# Designing a minibinder for a DUF1292 protein

How do you grip a surface where greasy side chains sit among polar ones, next to a helix studded with acids? Covering hydrophobic atoms is usually favorable, but a polar group that loses its water needs a new partner. This site, on a DUF1292 domain-containing protein from Paenibacillaceae, presents both demands.

Target sequence: MNATILNAKMEHHADSGYVGQVQFTLESHKSTYEITFFSKKGRDWDYSLSFTKESGSEEELLAADALIEEDDELFDQLLDAVEAHMNK

Starting minibinder, 92 residues: RYEYELEYFRRGGYNVLIIRLRYEDEEGEEREEEERIYFRNVSLENRVELALYNMERFLNYIIRDEKERYAGDRPYPISEDAYEEIARIIRR

Modelled complex:
């Protein structure tokens, strides 16, 4: 499954690590999501999930998280968007 | 002038952080904005980092809409009080 990437950004803070955010939508979901990635060294990534501008359906958000955890292509797509900004 | 409230709890297999921000807009009307952040299988340390960044970005989004142009692209830093409160509620 592929996401529609709306915006991606990455920052590097010497004292804390790498932080990236991606705003995206999923097919058949009504909400717009924001995933925030964090890695101290740029190799191992954790993330959080939120809505962007307005409250969405929590049920949809939990389903989106399940997809992100199970679908490596979706996860890689989102992380690749962040990592593309790292090289700059 | 911004006031914030933080809620942090477990729901199902998730930790959930709710950030509520109250402020007066340009017209003098009271506004309340809320961000909900969901974490699953994230270490305590990384949850604090993610929470801090999300709050900083959230505040920058709101402030940007209510004030003149900001200097550069970086978000407004969160206050030390907000930093300490986020760390405290996540760590207990």
């Amino acid at each position: 499954m592929n996401a529609t990437i709306l915006n991606a950004k990455m920052e590097h803070h010497a004292d804390s690590g790498y932080v990236g955010q991606v705003q995206f939508t999923l097919e058949s979901h009504k909400s717009t999501y924001e995933i925030t990635f964090f890695s101290k060294k740029g190799r191992d990534w954790d993330y959080s999930l939120s809505f962007t501008k307005e409250s969405g359906s929590e049920e949809e958000l939990l389903a989106a998280d399940a997809l992100i955890e199970e679908d490596d292509e979706l996860f890689d797509q989102l992380l690749d968007a962040v990592e593309a900004h790292m090289n700059k | 002038r911004y006031e914030y409230e933080l809620e942090y709890f477990r729901r199902g297999g998730y930790n959930v952080l709710i950030i509520r921000l109250r402020y007066e807009d340009e017209e003098g009307e009271e506004r309340e904005e809320e961000e909900r952040i969901y974490f699953r299988n994230v270490s305590l340390e990384n949850r604090v980092e993610l929470a801090l960044y999300n709050m900083e970005r959230f505040l920058n989004y709101i402030i940007r809409d209510e004030k003149e142009r900001y200097a550069g692209d970086r978000p407004y830093p969160i206050s030390e009080d907000a930093y300490e409160e986020i760390a405290r509620i996540i760590r207990r």

All the structures and binding outcomes here are computed, not measured.

Target residues are always labelled as such, and all others are the binder's. Initially, the binder's third strand pairs with the target's backbone at L49, its first helix lies across the target's sheet, and R11, Y14, Y38 and R40 meet the acidic helix. A script makes swaps in the working design, the best so far, which changes only when a variant beats it.

## 1. I37R

Is I37R likely to make the binder stickier?

Prediction: No, likely far less sticky. I37, on the third strand, only grazes target S48, L49 and S50, yet with arginine there is no reliable model of the complex. A long, charged side chain may disrupt local packing.

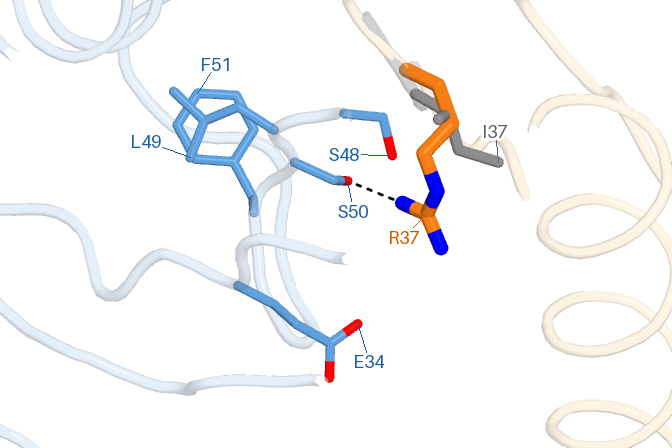
I37R beside target E34 and S48 through F51, with the old side chain gray, the new one orange and target residues blue. These views use one predicted model apiece and draw its polar contacts as dashes; some don't hold up in repeat predictions, and the text doesn't count them.

## 2. Y38Q+F39S+L50V+P75M

Is this combination positive, negative or null for affinity?

Prediction: Strongly negative, most likely. Y38 rests against target E58 and L61, F39 against target S48, and L50 across the sheet, while P75 has no stable contact. The variant finds no convincing placement, plausibly because three hydrophobic side chains shrink together.

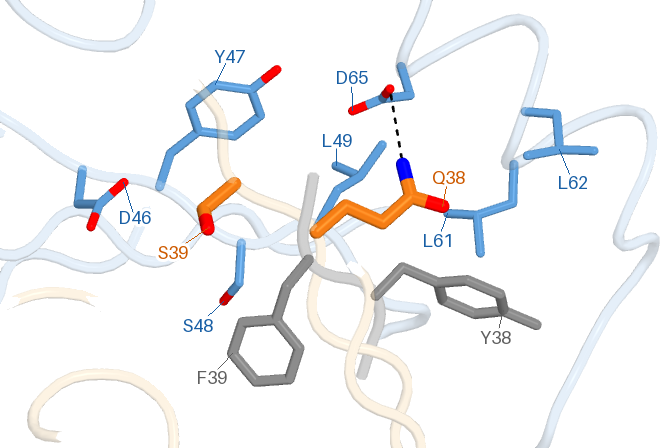
Y38Q and F39S near target S48, L49, L61 and L62.

## 3. R11E+N41D+E49K+R64E

Do these swaps weaken the interaction?

Prediction: Yes, severely, leaving no dependable bound arrangement. On the first strand, R11E puts an acid where arginine forms a salt bridge with target E58, and N41D adds another near target D46 and E69. Repulsion is plausible, but the two charge reversals in the first helix could also contribute.

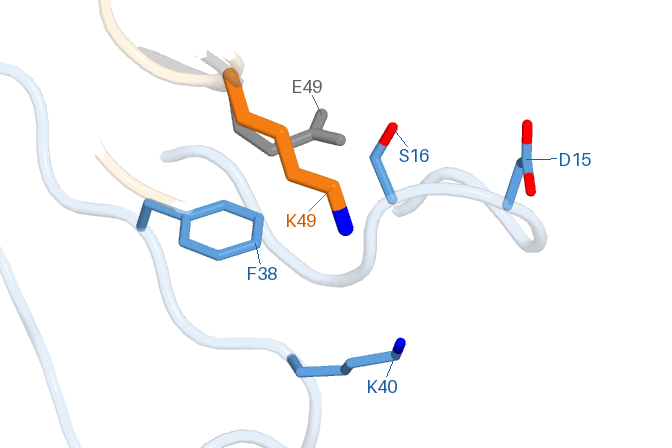
E49K near target D15, S16, F38 and K40.

## 4. G12M+S43P

True or false: relative to the working design, G12M+S43P would favor binding?

Prediction: True. Loop residue G12 has no lasting contact, whereas methionine reaches target L62, a hydrophobic spot on the acidic helix. Proline, like serine, only brushes target D46, but may stiffen its loop. Either could help, and both enter the working design.

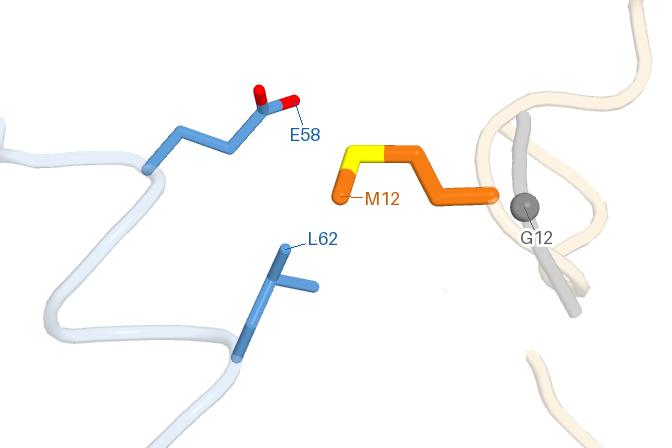
G12M beside target E58 and L62.

## 5. N54Y

True or false: N54Y would outperform the working design?

Prediction: False, it would badly underperform. N54, on the first helix, hydrogen bonds to target T36 and S48. Tyrosine keeps both bonds and adds packing, though L50 loses target Y47. The contacts hardly explain so large a drop; perhaps the ring is too bulky to sit here without strain.

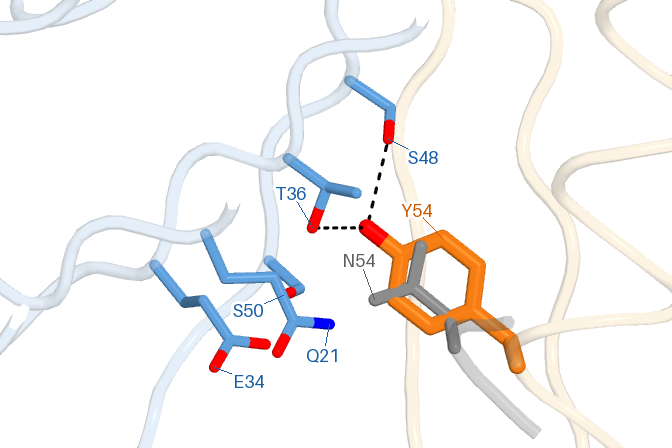
N54Y among target Q21, T36, S48 and S50.

## 6. R57F

What is the binding consequence of R57F?

Prediction: Improvement. This first-helix arginine hydrogen bonds to target Q21. Phenylalanine gives up the bond, stays against that residue and also covers target V19, suggesting that a nonpolar ring suits this patch better. Nearby Y53 sheds some packing in the process. R57F is carried forward.

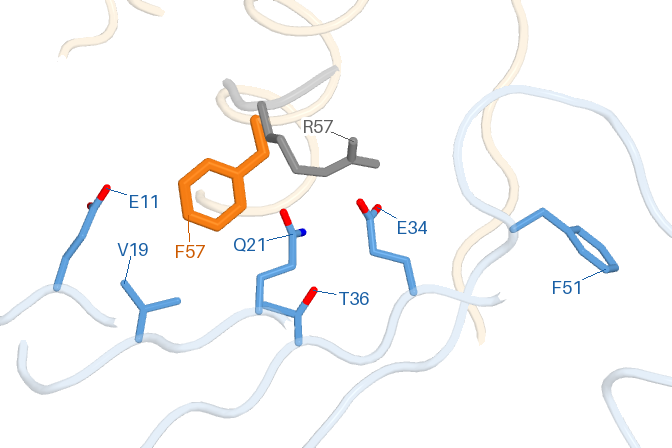
R57F near target E11, V19, Q21 and T36.

## 7. Y38M+L50V+Y53R+I62V

Are these swaps likely to make the binder stickier?

Prediction: No, likely much less sticky, with no trustworthy complex. Y53 lies on target H13, V19 and F38, where arginine would bring charge onto a largely nonpolar patch. Y38 and L50 also lose bulk, so the blame cannot be assigned to one swap.

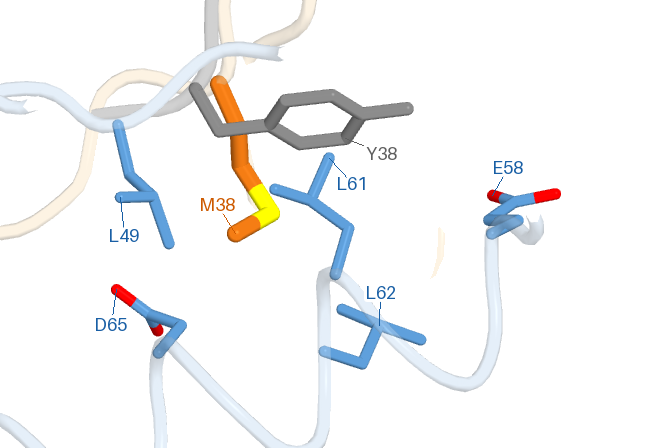
Y38M near target L49, E58, L61 and L62.

## 8. M12Q+Y53F

How does M12Q+Y53F rate for affinity: positive, negative or null?

Prediction: Negative, most likely. Glutamine scarcely reaches target L62, which methionine covers. Phenylalanine preserves the ring packing of Y53 but lacks the hydroxyl that bonds to target S16. Either loss could account for the decline.

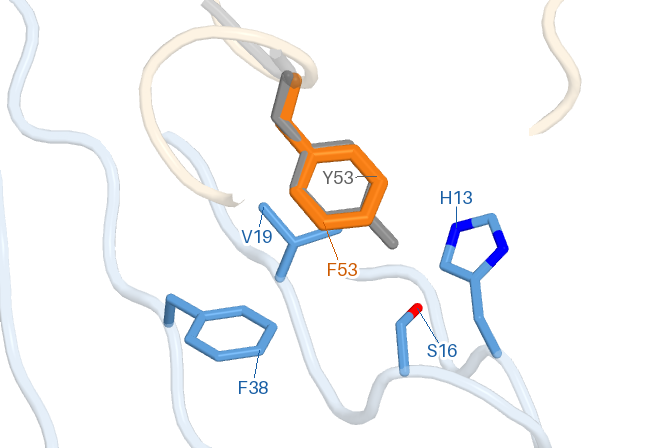
Y53F among target H13, S16, V19 and F38.

## 9. E49A

Does E49A weaken the interaction?

Prediction: No, it is essentially unaffected. Alanine at this first-helix position still touches target F38 but cannot hydrogen bond to target S16. That bond seems dispensable, perhaps because water is an equally good partner. The working design keeps E49.

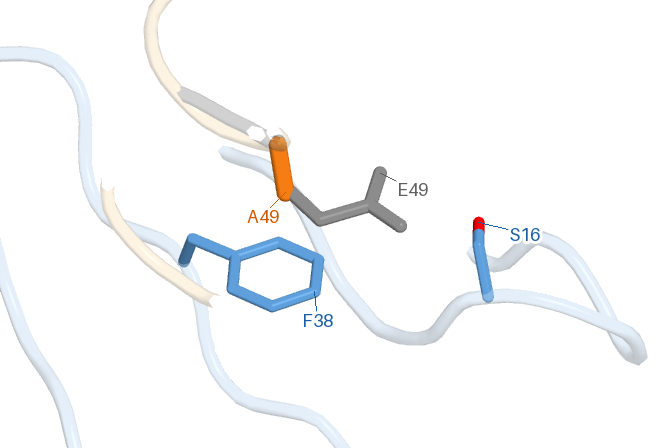
E49A beside target S16 and F38.

## 10. P43Q+E49D

True or false: P43Q+E49D would favor binding?

Prediction: False; it would disfavor binding. Aspartate keeps contact with target F38 and loses the bond to target S16, but alanine does the same harmlessly. Position 43 still just skims target D46. A looser loop or an awkwardly placed carboxylate might be responsible; the contacts don't settle it.

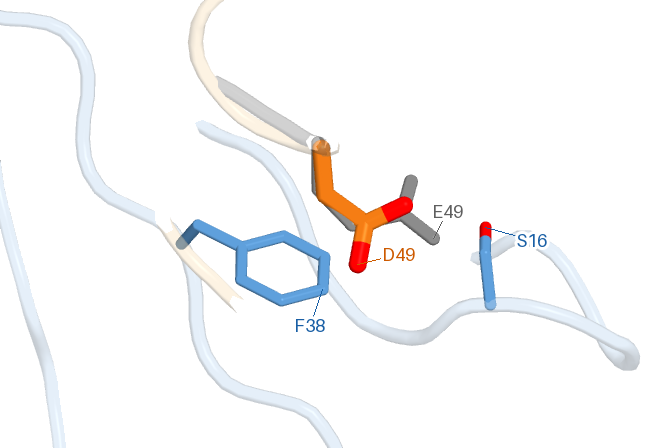
E49D beside target S16 and F38.

## 11. R36L+V42A+Y53L+N54Y

True or false: this variant would outperform the working design?

Prediction: False, it would fall far short. No credible complex emerges. N54Y is already costly alone, and here the binder also gives up the ring and hydroxyl of Y53 and trims V42, which leans on target D46.

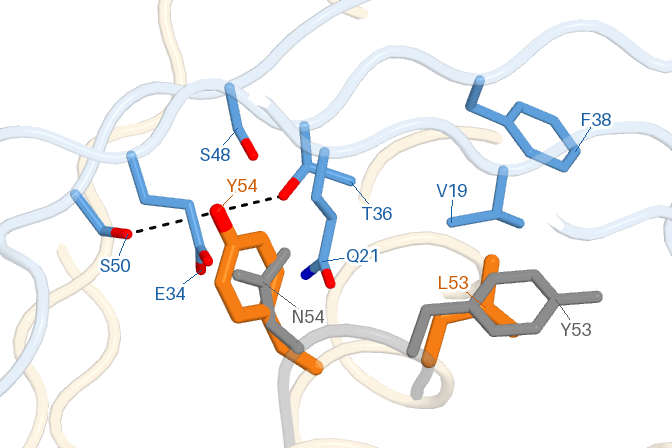
N54Y and Y53L near target V19, T36, F38 and S48.

## 12. Y14W+R36Q

Which word describes the effect of Y14W+R36Q on binding?

Prediction: Decline. On the second strand, tryptophan still lies against target L62 and D65 but loses tyrosine's hydrogen bond to the latter. R11, M12 and Y38 all lose some packing on that helix, so the larger ring may displace its neighbors. Position 36 stays marginal, though its swap could matter too.

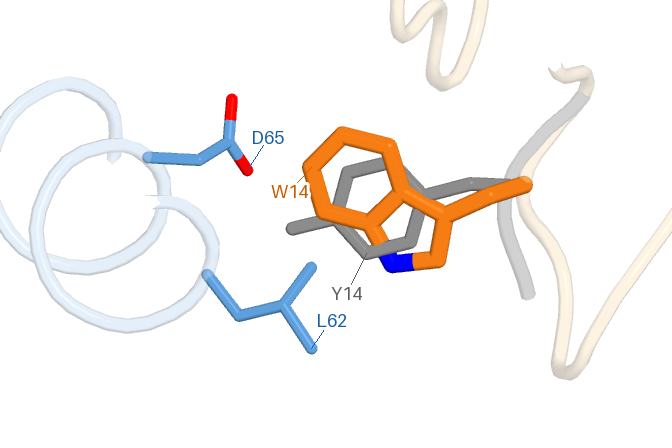
Y14W beside target L62 and D65.

## 13. E34H+Y38F+E49K+R74Y

Is this set likely to make the binder stickier?

Prediction: No, likely less sticky. Y38F preserves the backbone pairing with target L49 but removes the hydrogen bond to target E58, and R74Y removes a loop's salt bridge to target E11. E49K retains its contacts, while E34H gains one with target E54. The lost polar interactions may outweigh that gain.

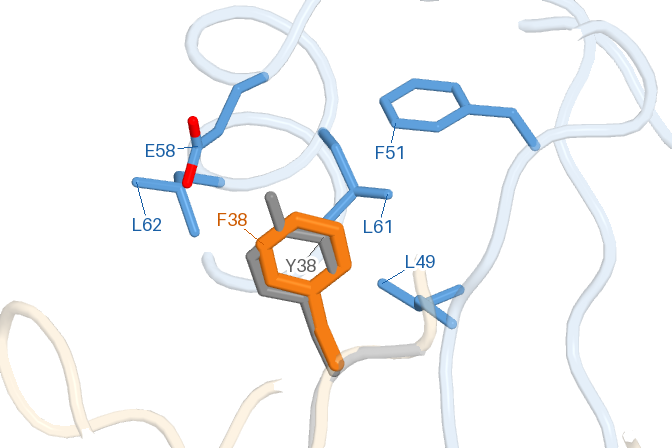
Y38F near target L49, E58, L61 and L62.

## 14. F39A+N46G

Is F39A+N46G positive, negative or null for affinity?

Prediction: Negative, most likely. Alanine withdraws from target S48, and glycine gives up packing on target F38 and a hydrogen bond to target D46. Glycine may also destabilize the first helix, though the two swaps' effects cannot be separated.

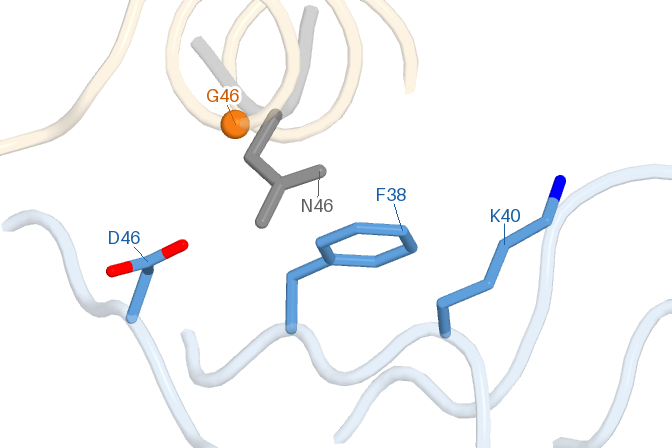
N46G near target F38, K40 and D46.

## 15. P77A

Does P77A weaken the interaction?

Prediction: No, it stays about the same. Neither residue at this loop position engages the target consistently. Y38 slips off target L62 at no apparent cost, and the working design keeps its proline.

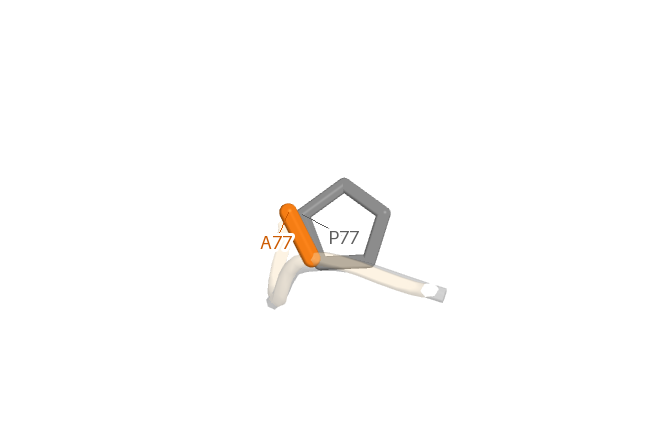
P77A, with no target residue close enough to draw.

## 16. Y38N+Y53T

True or false: Y38N+Y53T would favor binding?

Prediction: False; it would heavily disfavor binding. Both tyrosines combine packing with a hydrogen bond, Y38 on the target's helix and Y53 on its sheet. Small polar replacements probably cannot span those surfaces, and the binder's placement becomes uncertain.

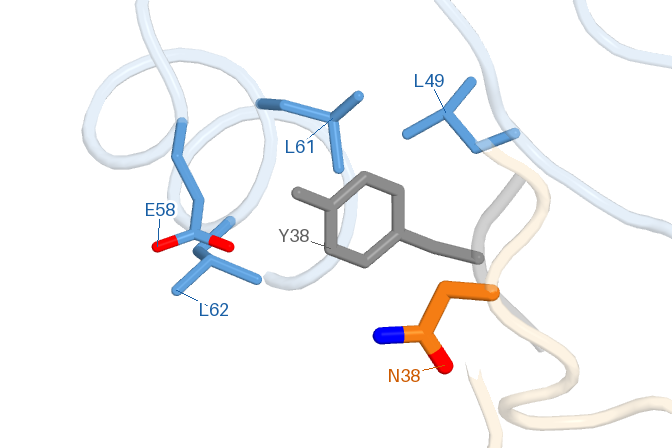
Y38N laid onto the earlier design's pose, near target L49, E58, L61 and L62.

## 17. A82V

True or false: A82V would outperform the working design?

Prediction: False, the two would roughly tie. Neither side chain on the second helix holds a contact with the target. The salt bridge from R74 to target E11 disappears, suggesting that it contributes little. A82 stays.

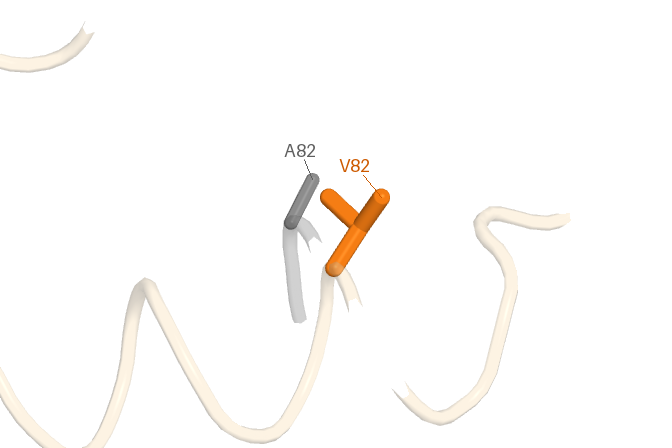
A82V, with no target residue within drawing range.

## 18. R36Q+I37T+N54M+I62V

What do these swaps mean for binding?

Prediction: Decline. It is a steep one, with no well-defined complex. Methionine cannot reproduce the hydrogen bonds from N54 to target T36 and S48, and threonine makes position 37 more polar. Both positions have been sensitive before, making them reasonable suspects.

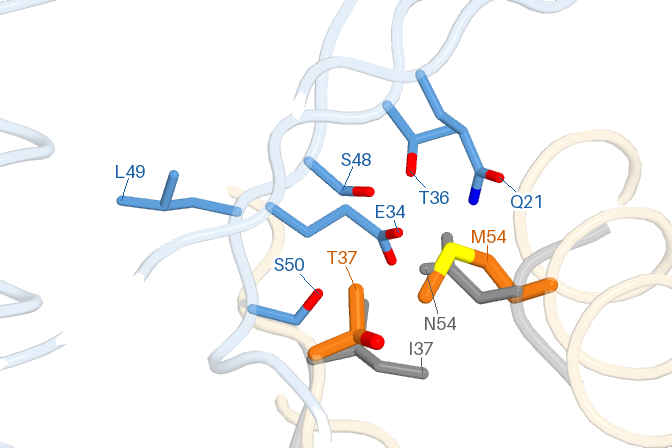
N54M and I37T near target T36, S48, L49 and S50.

## 19. R1N+K67G+Y83E+A87I

Are these swaps likely to make the binder stickier?

Prediction: Yes, likely stickier. Positions 1 and 67 lie in loops, 83 and 87 in the second helix, and none contacts the target steadily before or after. The contacts don't explain the gain, which might reflect the binder's fold or its more negative charge. All four swaps are kept.

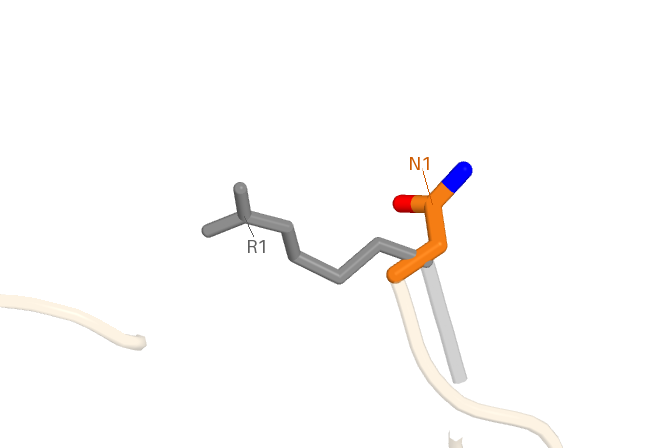
R1N, with no target residue near enough to show.

## What this target wants

The best design carries R1N+G12M+S43P+R57F+K67G+Y83E+A87I. Its interface is modelled with confidence, and it is predicted to bind far better than the start.

Final sequence: NYEYELEYFRRMGYNVLIIRLRYEDEEGEEREEEERIYFRNVPLENRVELALYNMEFFLNYIIRDEGERYAGDRPYPISEDAEEEIIRIIRR

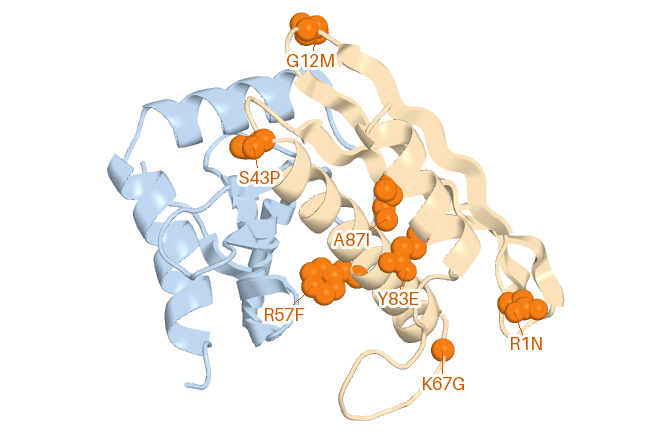
The final complex, with the target pale blue, the binder pale orange and side chains that differ from the start as orange spheres.

Along the target's acidic helix, the predictions favor hydrophobic cover combined with partners for the acids. That means tyrosines at 14 and 38 bonding to target D65 and E58 respectively, arginines at 11 and 40 forming salt bridges, and methionine at 12 over target L62. The backbone of Y38 also ties the binder to target L49.

Across the sheet, they favor substantial nonpolar or aromatic side chains at F39, L50, Y53 and F57, with compact hydrogen bonders at N46 and N54. Single swaps support F57, N54 and I37; the other preferences rest on contacts and combined swaps. Position 49 tolerates alanine.

The predictions argue against arginine at 37 and tyrosine at 54 and, less directly, against shrinking the interface aromatics or pointing new acids at the target's own.